Designing a nanobody against a MarR family transcriptional regulator

The target, a MarR family transcriptional regulator: MKARPEFRDRAEVDVTVLDALVGRPDDGMTVLELRAHVDADIDDIEDALSNLKADGLIDVNDEGGTLRIYPADRVVPDPTEQPETERSVIDSIRDRLGL

The starting nanobody, numbered sequentially rather than by an antibody scheme: QVQLQESGGGLVQAGGSLTLSCAVSGLVSRVKRMGWFRQAPGKEREFVAAINLIFDPTYYTDSVKGRFTISRDNAKNTVFLQMNSLKPEDTAVYYCAANRYSILGDVADPSEYDYWGQGTQVTVSS

Modelled complex:
């Protein structure tokens, strides 16, 4: 799965990291998983993460002493992006708003 | 390239408070994580606290949890260590340290830190 097109006009490593995260947006990735998934130098991966965080495109969660990186919701393609309206889209918005 | 300068050390009675500051200068964009370490006479340098400047998590050694708070002021490129409820065993030279990696490496391992300050003495009397 690829990040939404409007977020792809950036450095190649940034896009590669985003695409890796978008591939499993609910599970996230550790830095070790990113290093195994992204063919780039660790310095380039760290710079990409800094750039993406600065643009609000990723978040991190500390899960028992392990940092996991997640894509922001707006980066992830919605499976229902086709023109039909579905209840699951409404439920996703409600979950984000805490309703 | 990156320079770190601690300040705010001194002599304080047990139960007292101090705030340490670490000013970062030079290539500040290289600094993605900062830590505080301390070294008492005849002991090895030990981890106190760290802050991830990119993602914001903070970390503390167990003996300081609930008493010490690490924080930052991005506008001034400064990191702080607020030390409350000080004990004589907190007496040490305190060092700030900086790391170019935000997520890689063990925050408590001094060998993970590329840049170090000169240290500031904290003395807690009973």
């Amino acid at each position: 799965m690829k990040a939404r097109p409007e977020f792809r006009d950036r450095a190649e490593v940034d896009v590669t990291v985003l695409d890796a995260l978008v591939g499993r947006p609910d599970d996230g990735m550790t830095v070790l998983e990113l290093r195994a998934h992204v063919d780039a130098d660790i310095d380039d991966i760290e710079d990409a993460l800094s750039n993406l965080k600065a643009d609000g495109l990723i978040d991190v969660n500390d899960e028992g002493g392990t940092l996991r990186i997640y894509p922001a919701d707006r980066v992830v393609p919605d499976p229902t992006e086709q023109p039909e309206t579905e209840r699951s889209v409404i439920d996703s918005i409600r979950d984000r708003l805490g309703l | 390239q990156v320079q770190l300068q601690e300040s705010g050390g001194g002599l304080v009675q047990a139960g007292g408070s101090l705030t340490l500051s670490c000013a970062v200068s030079g290539l500040v964009s290289r600094v993605k994580r900062m830590g505080w370490f301390r070294q008492a006479p005849g002991k090895e340098r030990e981890f106190v606290a760290a802050i991830n400047l990119i993602f914001d998590p903070t970390y503390y050694t167990d003996s300081v949890k609930g008493r010490f708070t690490i924080s930052r002021d991005n506008a001034k490129n400064t990191v702080f260590l607020q030390m409350n409820s000080l004990k004589p065993e907190d007496t040490a030279v305190y060092y700030c340290a900086a790391n170019r990696y935000s997520i890689l490496g063990d925050v408590a391992d001094p060998s993970e830190y590329d840049y170090w300050g000169q240290g500031t003495q904290v003395t807690v009397s009973s």

Every structure and change in binding here is predicted, not measured.

Consider the binder substitutions Phe55Tyr, Tyr101Phe and Leu104Gln. Do they raise, lower or preserve predicted binding? They lower it, so the starting design remains the template, the best design so far. Phe55, in CDR2, lies against target Leu49, Lys53, Ile58 and Val60, while Tyr101, in CDR3, hydrogen-bonds to target Asp43. The variant cannot be placed reliably, perhaps because it adds a hydroxyl at a greasy patch and removes one beside an acid.

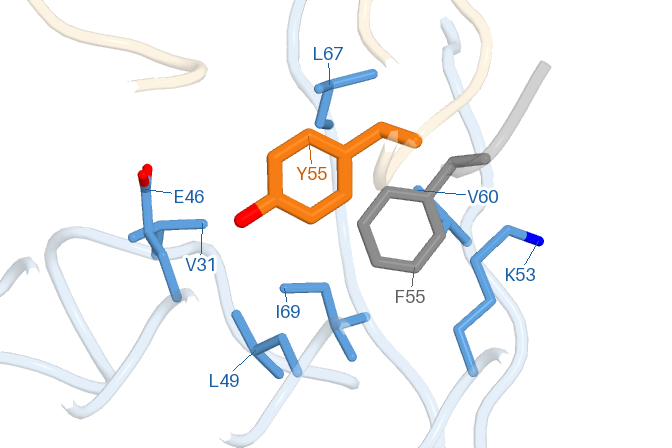
Phe55Tyr near target Leu49, Lys53 and Val60, with the old side chain gray, the new one orange and target residues blue. The close-ups each come from a single predicted structure, whose polar contacts are dashed; some don't hold up in repeat predictions, and the text doesn't count them.

Is predicted binding lost with Asn52Tyr, Tyr101Phe and Ile103Lys? Yes, it declines, and no dependable pose emerges. Ile103 in CDR3 rests on target Val31 and Leu67, hydrophobic neighbors that probably suit a charged lysine poorly. Asn52 only grazes target Leu67.

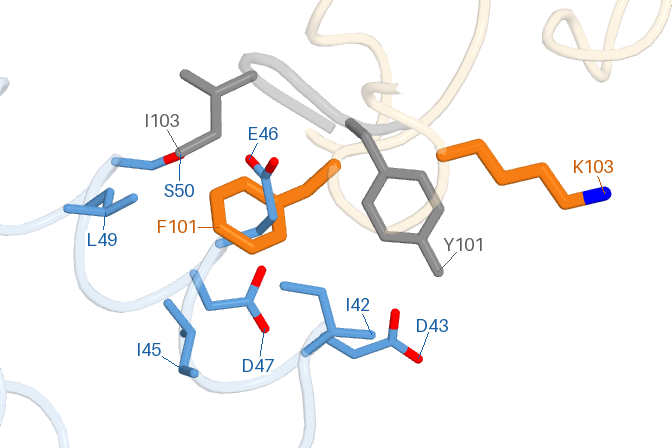
Tyr101Phe and Ile103Lys overlaid on the template's pose, near target Asp43, Glu46 and Leu49.

What is your verdict on Lys32Arg with Ile103Phe: a help, a hindrance or neither? Neither, really, in the prediction, so the template stands. Arg32 in CDR1 keeps lysine's salt bridge to target Asp47. Phe103 reaches beyond target Val31 and Leu67 to Leu49, Val60 and Ile69, but this broader contact brings no clear gain.

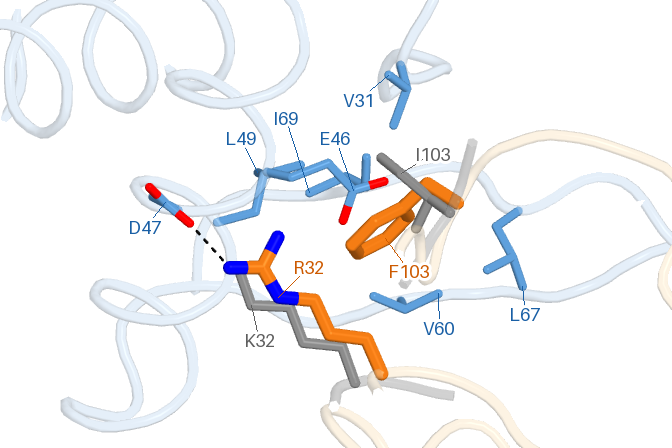
Ile103Phe and Lys32Arg with target Val31, Asp47, Leu49 and Ile69.

Take Ile54Asp, Phe55Val, Pro57Asp and Tyr101Asn. Does predicted binding rise, fall or hold? It falls, leaving the pose uncertain. Binder Ile54 normally leans on target Ser50. Shrinking Phe55 and Tyr101 plausibly sacrifices packing, and the new aspartates may be unwelcome near an acidic target.

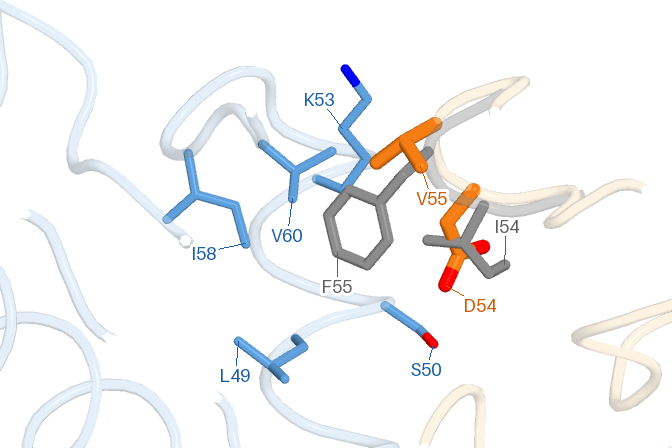
Phe55Val and Ile54Asp overlaid on the template's pose, near target Leu49, Ser50 and Val60.

Do Phe55Tyr and Tyr101Arg cost predicted binding? Yes, it drops, with no trustworthy pose. Arginine might seem a natural partner for target Asp43 and Glu46, which Tyr101 touches, but any benefit fails to show alongside the hydroxyl added at binder position 55.

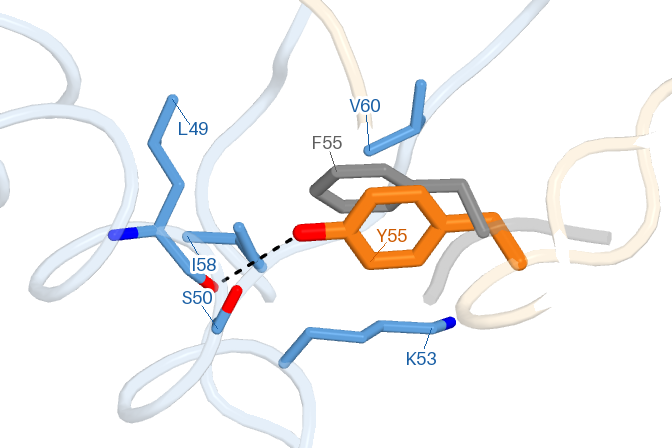
Phe55Tyr with target Leu49, Lys53, Ile58 and Val60.

Are Asn52Ser, Phe55Glu, Tyr101Phe and Leu104Asp a help, a hindrance or neither? A predicted hindrance, and the binder's placement is unresolved. Glutamate replaces a ring on a largely hydrophobic surface, and aspartate replaces a leucine that skims target Glu46. Either charge could be costly.

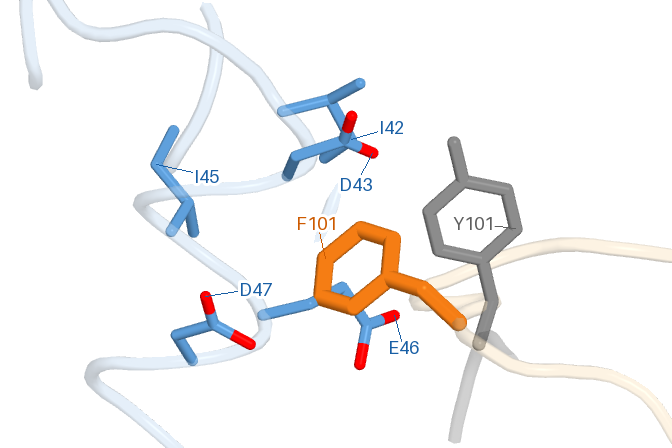
Tyr101Phe overlaid on the template's pose, near target Ile42, Asp43 and Glu46.

Consider Lys32Arg with Pro110Glu. Is predicted binding raised, lowered or preserved? It is raised, and this becomes the template. Where lysine paired only with target Asp47, arginine's broad guanidinium also pairs with Glu46 and hydrogen-bonds to the Asp43 backbone. Binder Arg30 gains salt bridges to target Asp43 and Asp44, though CDR3 loses some contacts. Position 110 has no lasting contact before or after, so its share is unclear.

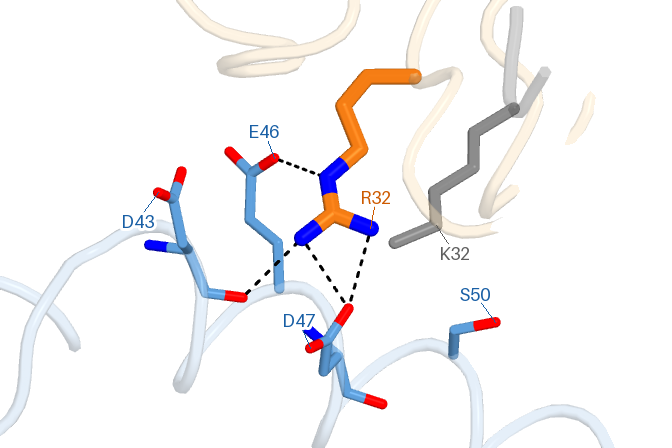
Lys32Arg with target Asp43, Glu46 and Asp47.

Is predicted binding lost with Arg30His, Ile54Leu and Tyr101Leu? Yes, it declines, and the model settles on no reliable pose. Histidine, mostly uncharged, probably cannot sustain Arg30's salt bridges to target Asp43, Asp44 and Asp47. Leucine also reshapes the side chain lying against target Glu46, Leu49 and Ser50.

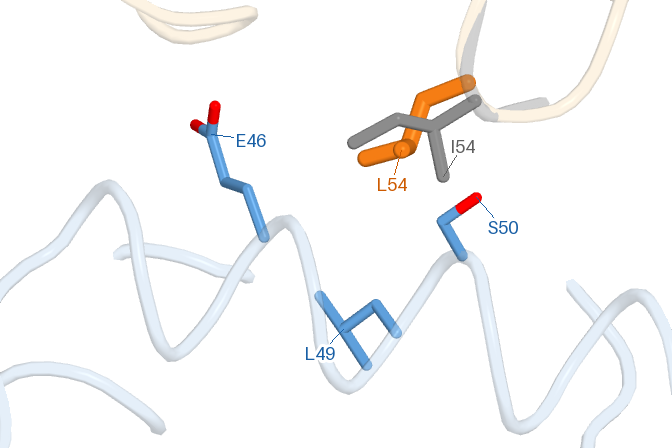
Ile54Leu with target Glu46, Leu49 and Ser50.

How would you judge Arg32Lys, Pro57Ile and Asn99Ala: help, hindrance or neither? A predicted help, and all three carry forward. Ile57 extends proline's contact with target Leu67 to Val60. Lys32 retains only the Asp47 salt bridge and binder Arg30 loses some of its own, but binder Arg100 now pairs with target Asp43, and Tyr101 meets target Ile42. Position 99 stays out of steady contact. The added packing may offset the lost charge pairs.

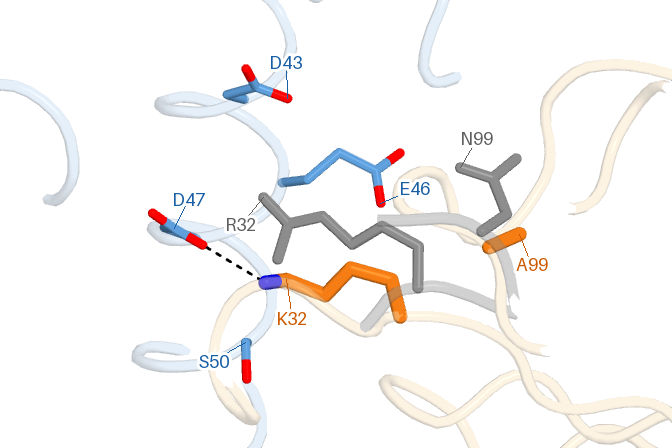
Arg32Lys and Asn99Ala with target Asp43, Glu46 and Asp47.

Take Lys32Arg, Ile103Phe, Gly105Glu and Ala108Gly. Does predicted binding rise, fall or hold? It rises, giving a new template. Arg32 adds a salt bridge to target Asp43 and a hydrogen bond to its backbone. Phe103 touches only target Val31 here, where isoleucine also reached Leu67. The first two substitutions were neutral earlier, so the changed background or positions 105 and 108 may matter, though neither position holds a steady contact.

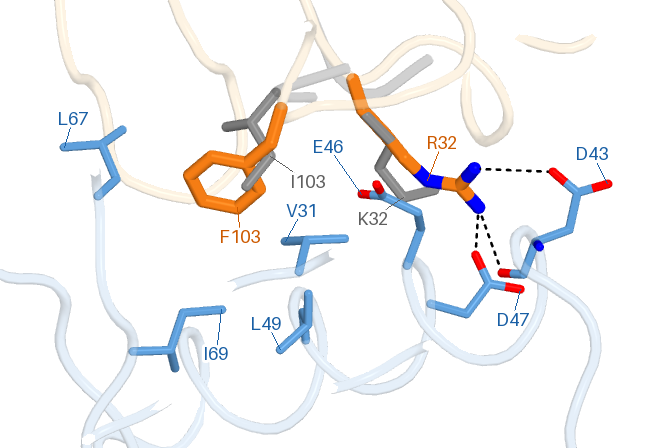
Ile103Phe and Lys32Arg with target Val31, Asp43, Glu46 and Asp47.

Does predicted binding suffer with Arg32Ile, Arg100Gly and Phe103Tyr? Yes, severely, and no credible pose remains. Isoleucine cannot form Arg32's salt bridges to target Asp43 and Asp47, a likely cause. Glycine removes another nearby positive charge, and tyrosine brings a hydroxyl toward hydrophobic target Val31.

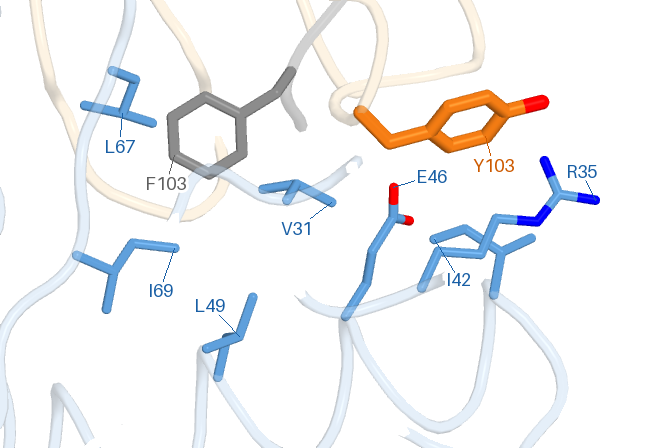
Phe103Tyr with target Val31, Leu49, Leu67 and Ile69.

What is your verdict on Arg33Ala, Ile57Val and Val107Pro? A predicted help, and the template takes all three. The smaller Val57 keeps target Leu67 but lets go of Val60, while positions 33 and 107 make no persistent contact either way. The contacts do not explain this gain, though proline might stiffen CDR3.

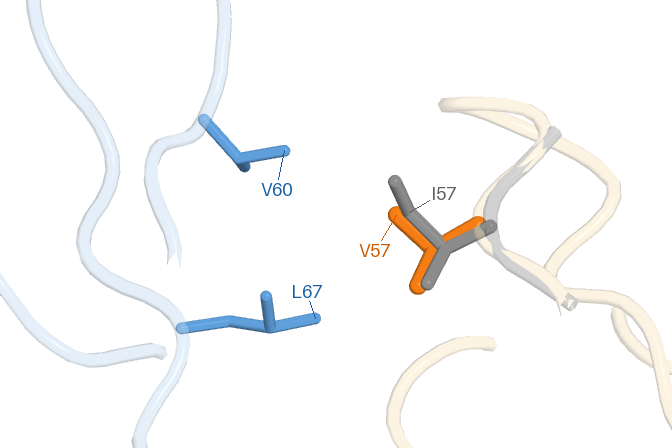
Ile57Val with target Val60 and Leu67.

Consider Arg32His, Ile54Ser, Phe55Ile and Phe103Ser. Do they raise, lower or preserve predicted binding? They lower it sharply, and the pose becomes indeterminate. In this template, Ile54 covers target Leu49, Ser50 and Lys53, Phe55 covers target Lys53 and Ile58 through Val60, and Phe103 covers target Val31, Val60, Leu67 and Ile69. Smaller side chains probably strip away this packing just as histidine weakens the charge pairing.

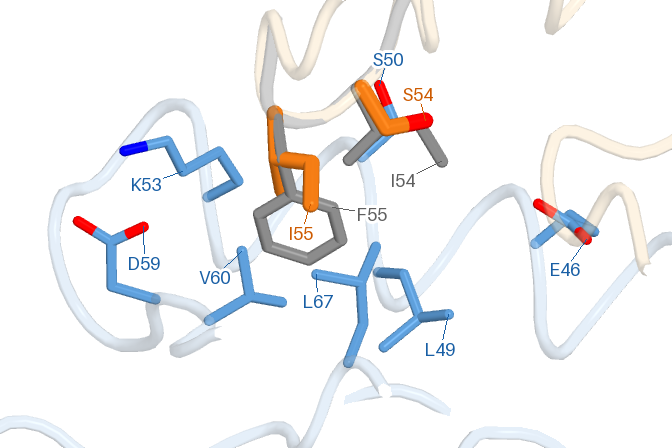
Phe55Ile and Ile54Ser overlaid on the template's pose, near target Leu49, Ser50, Lys53 and Val60.

Is predicted binding lost with Arg32Lys and Phe103Trp? Yes, it declines. Lysine keeps the salt bridge to target Asp47 but drops Asp43. Tryptophan retains target Val31 but trades Val60, Leu67 and Ile69 for Arg35 and Glu46, suggesting that the larger ring fits the hydrophobic patch poorly. Either substitution could be responsible.

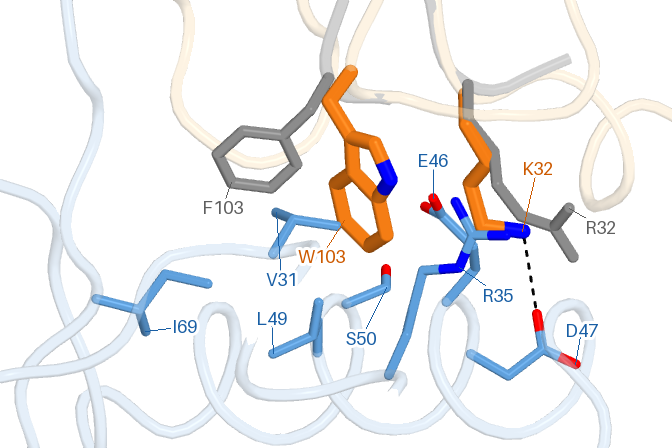
Phe103Trp and Arg32Lys with target Val31, Arg35, Glu46 and Asp47.

Are Val57Gln, Arg100Lys, Tyr101Phe and Glu105Asp a help, a hindrance or neither? A major predicted hindrance. Gln57 gains a hydrogen bond to target Asp62, and Phe101 keeps tyrosine's packing on target Ile42 and Glu46. However, Lys100 loses arginine's salt bridge to target Asp43, and binder Phe103 slips off target Leu67 and Ile69, losses that may outweigh the new bond.

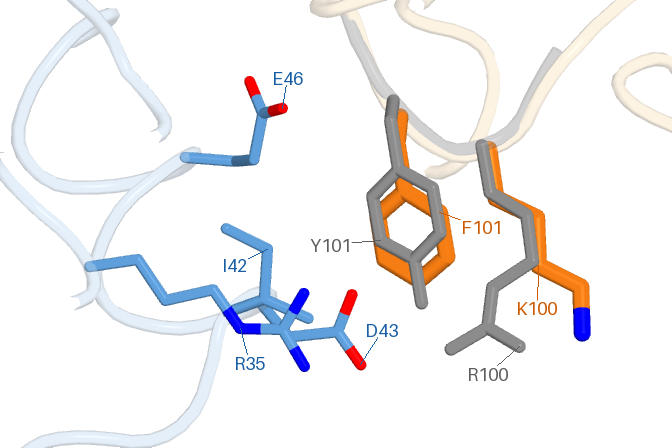
Tyr101Phe and Arg100Lys with target Ile42, Asp43 and Glu46.

Take Arg32Met, Phe55Trp and Tyr101Phe. Does predicted binding rise, fall or hold? It falls steeply, without a convincing pose. Methionine offers length but no charge for target Asp43 and Asp47, and tryptophan may crowd the spot by target Lys53 and Val60 where Phe55 sits.

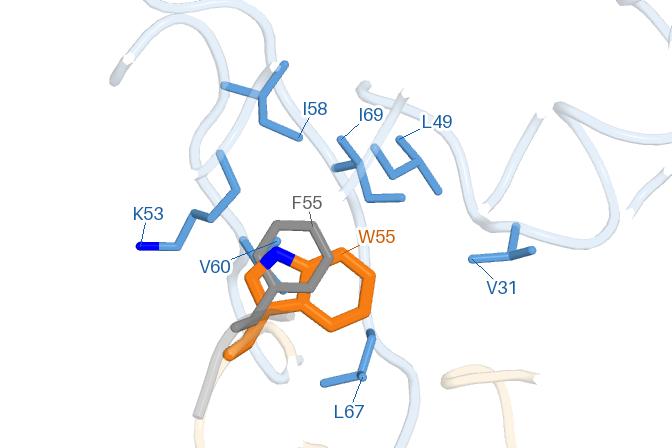
Phe55Trp with target Leu49, Lys53, Ile58 and Val60.

Do Arg32Lys, Tyr101His and Ser102Arg cost predicted binding? Yes, heavily, and the binder cannot be positioned with confidence. Binder Ser102 hydrogen-bonds to target Glu46 through both backbone and side chain, a close fit that bulky arginine may disrupt despite its complementary charge. Histidine also offers less surface than Tyr101 for target Ile42.

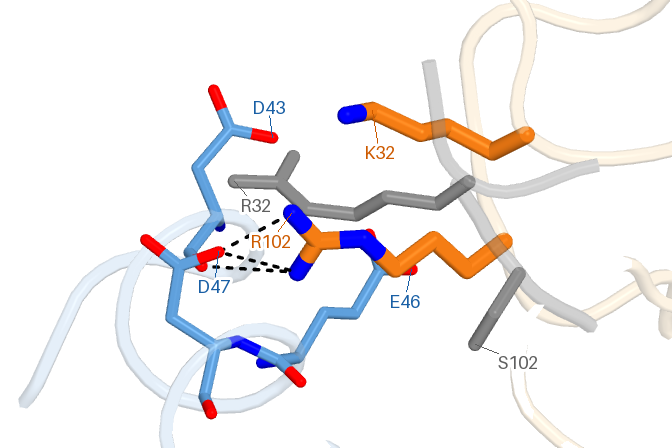
Ser102Arg and Arg32Lys with target Asp43, Glu46 and Asp47.

The best design overall is the template made by Arg33Ala, Ile57Val and Val107Pro: QVQLQESGGGLVQAGGSLTLSCAVSGLVSRVRAMGWFRQAPGKEREFVAAINLIFDVTYYTDSVKGRFTISRDNAKNTVFLQMNSLKPEDTAVYYCAAARYSFLEDPGDESEYDYWGQGTQVTVSS

Relative to the start, it carries Lys32Arg, Arg33Ala, Pro57Val, Asn99Ala, Ile103Phe, Gly105Glu, Val107Pro, Ala108Gly and Pro110Glu. Its predicted binding is far better, and its modelled interface is moderately confident.

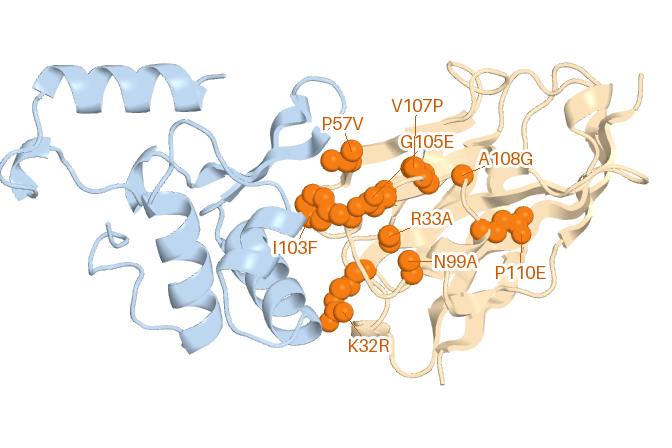
The final complex, with the target pale blue, the binder pale orange and side chains that differ from the start as orange spheres.

The predictions favor a binder that meets the target's acidic helix with positive charge and hydrogen bonds: Arg32 for target Asp43 and Asp47, Arg100 for target Asp43, and small, polar Ser102 for target Glu46, with Tyr101 resting on target Ile42. Lysine can serve at binder position 32, though it pairs with fewer acids. Over the neighboring, largely hydrophobic surface of helix and strand, they favor the binder's nonpolar Ile54, Phe55, Val57 and Phe103, with isoleucine also workable at 57 and 103.

They disfavor designs that remove the charge at 32, put polar side chains at 54, 55 or 103, enlarge either phenylalanine to tryptophan, or replace Tyr101 or Ser102. Since every round combines substitutions, these preferences remain inferences from groups of changes.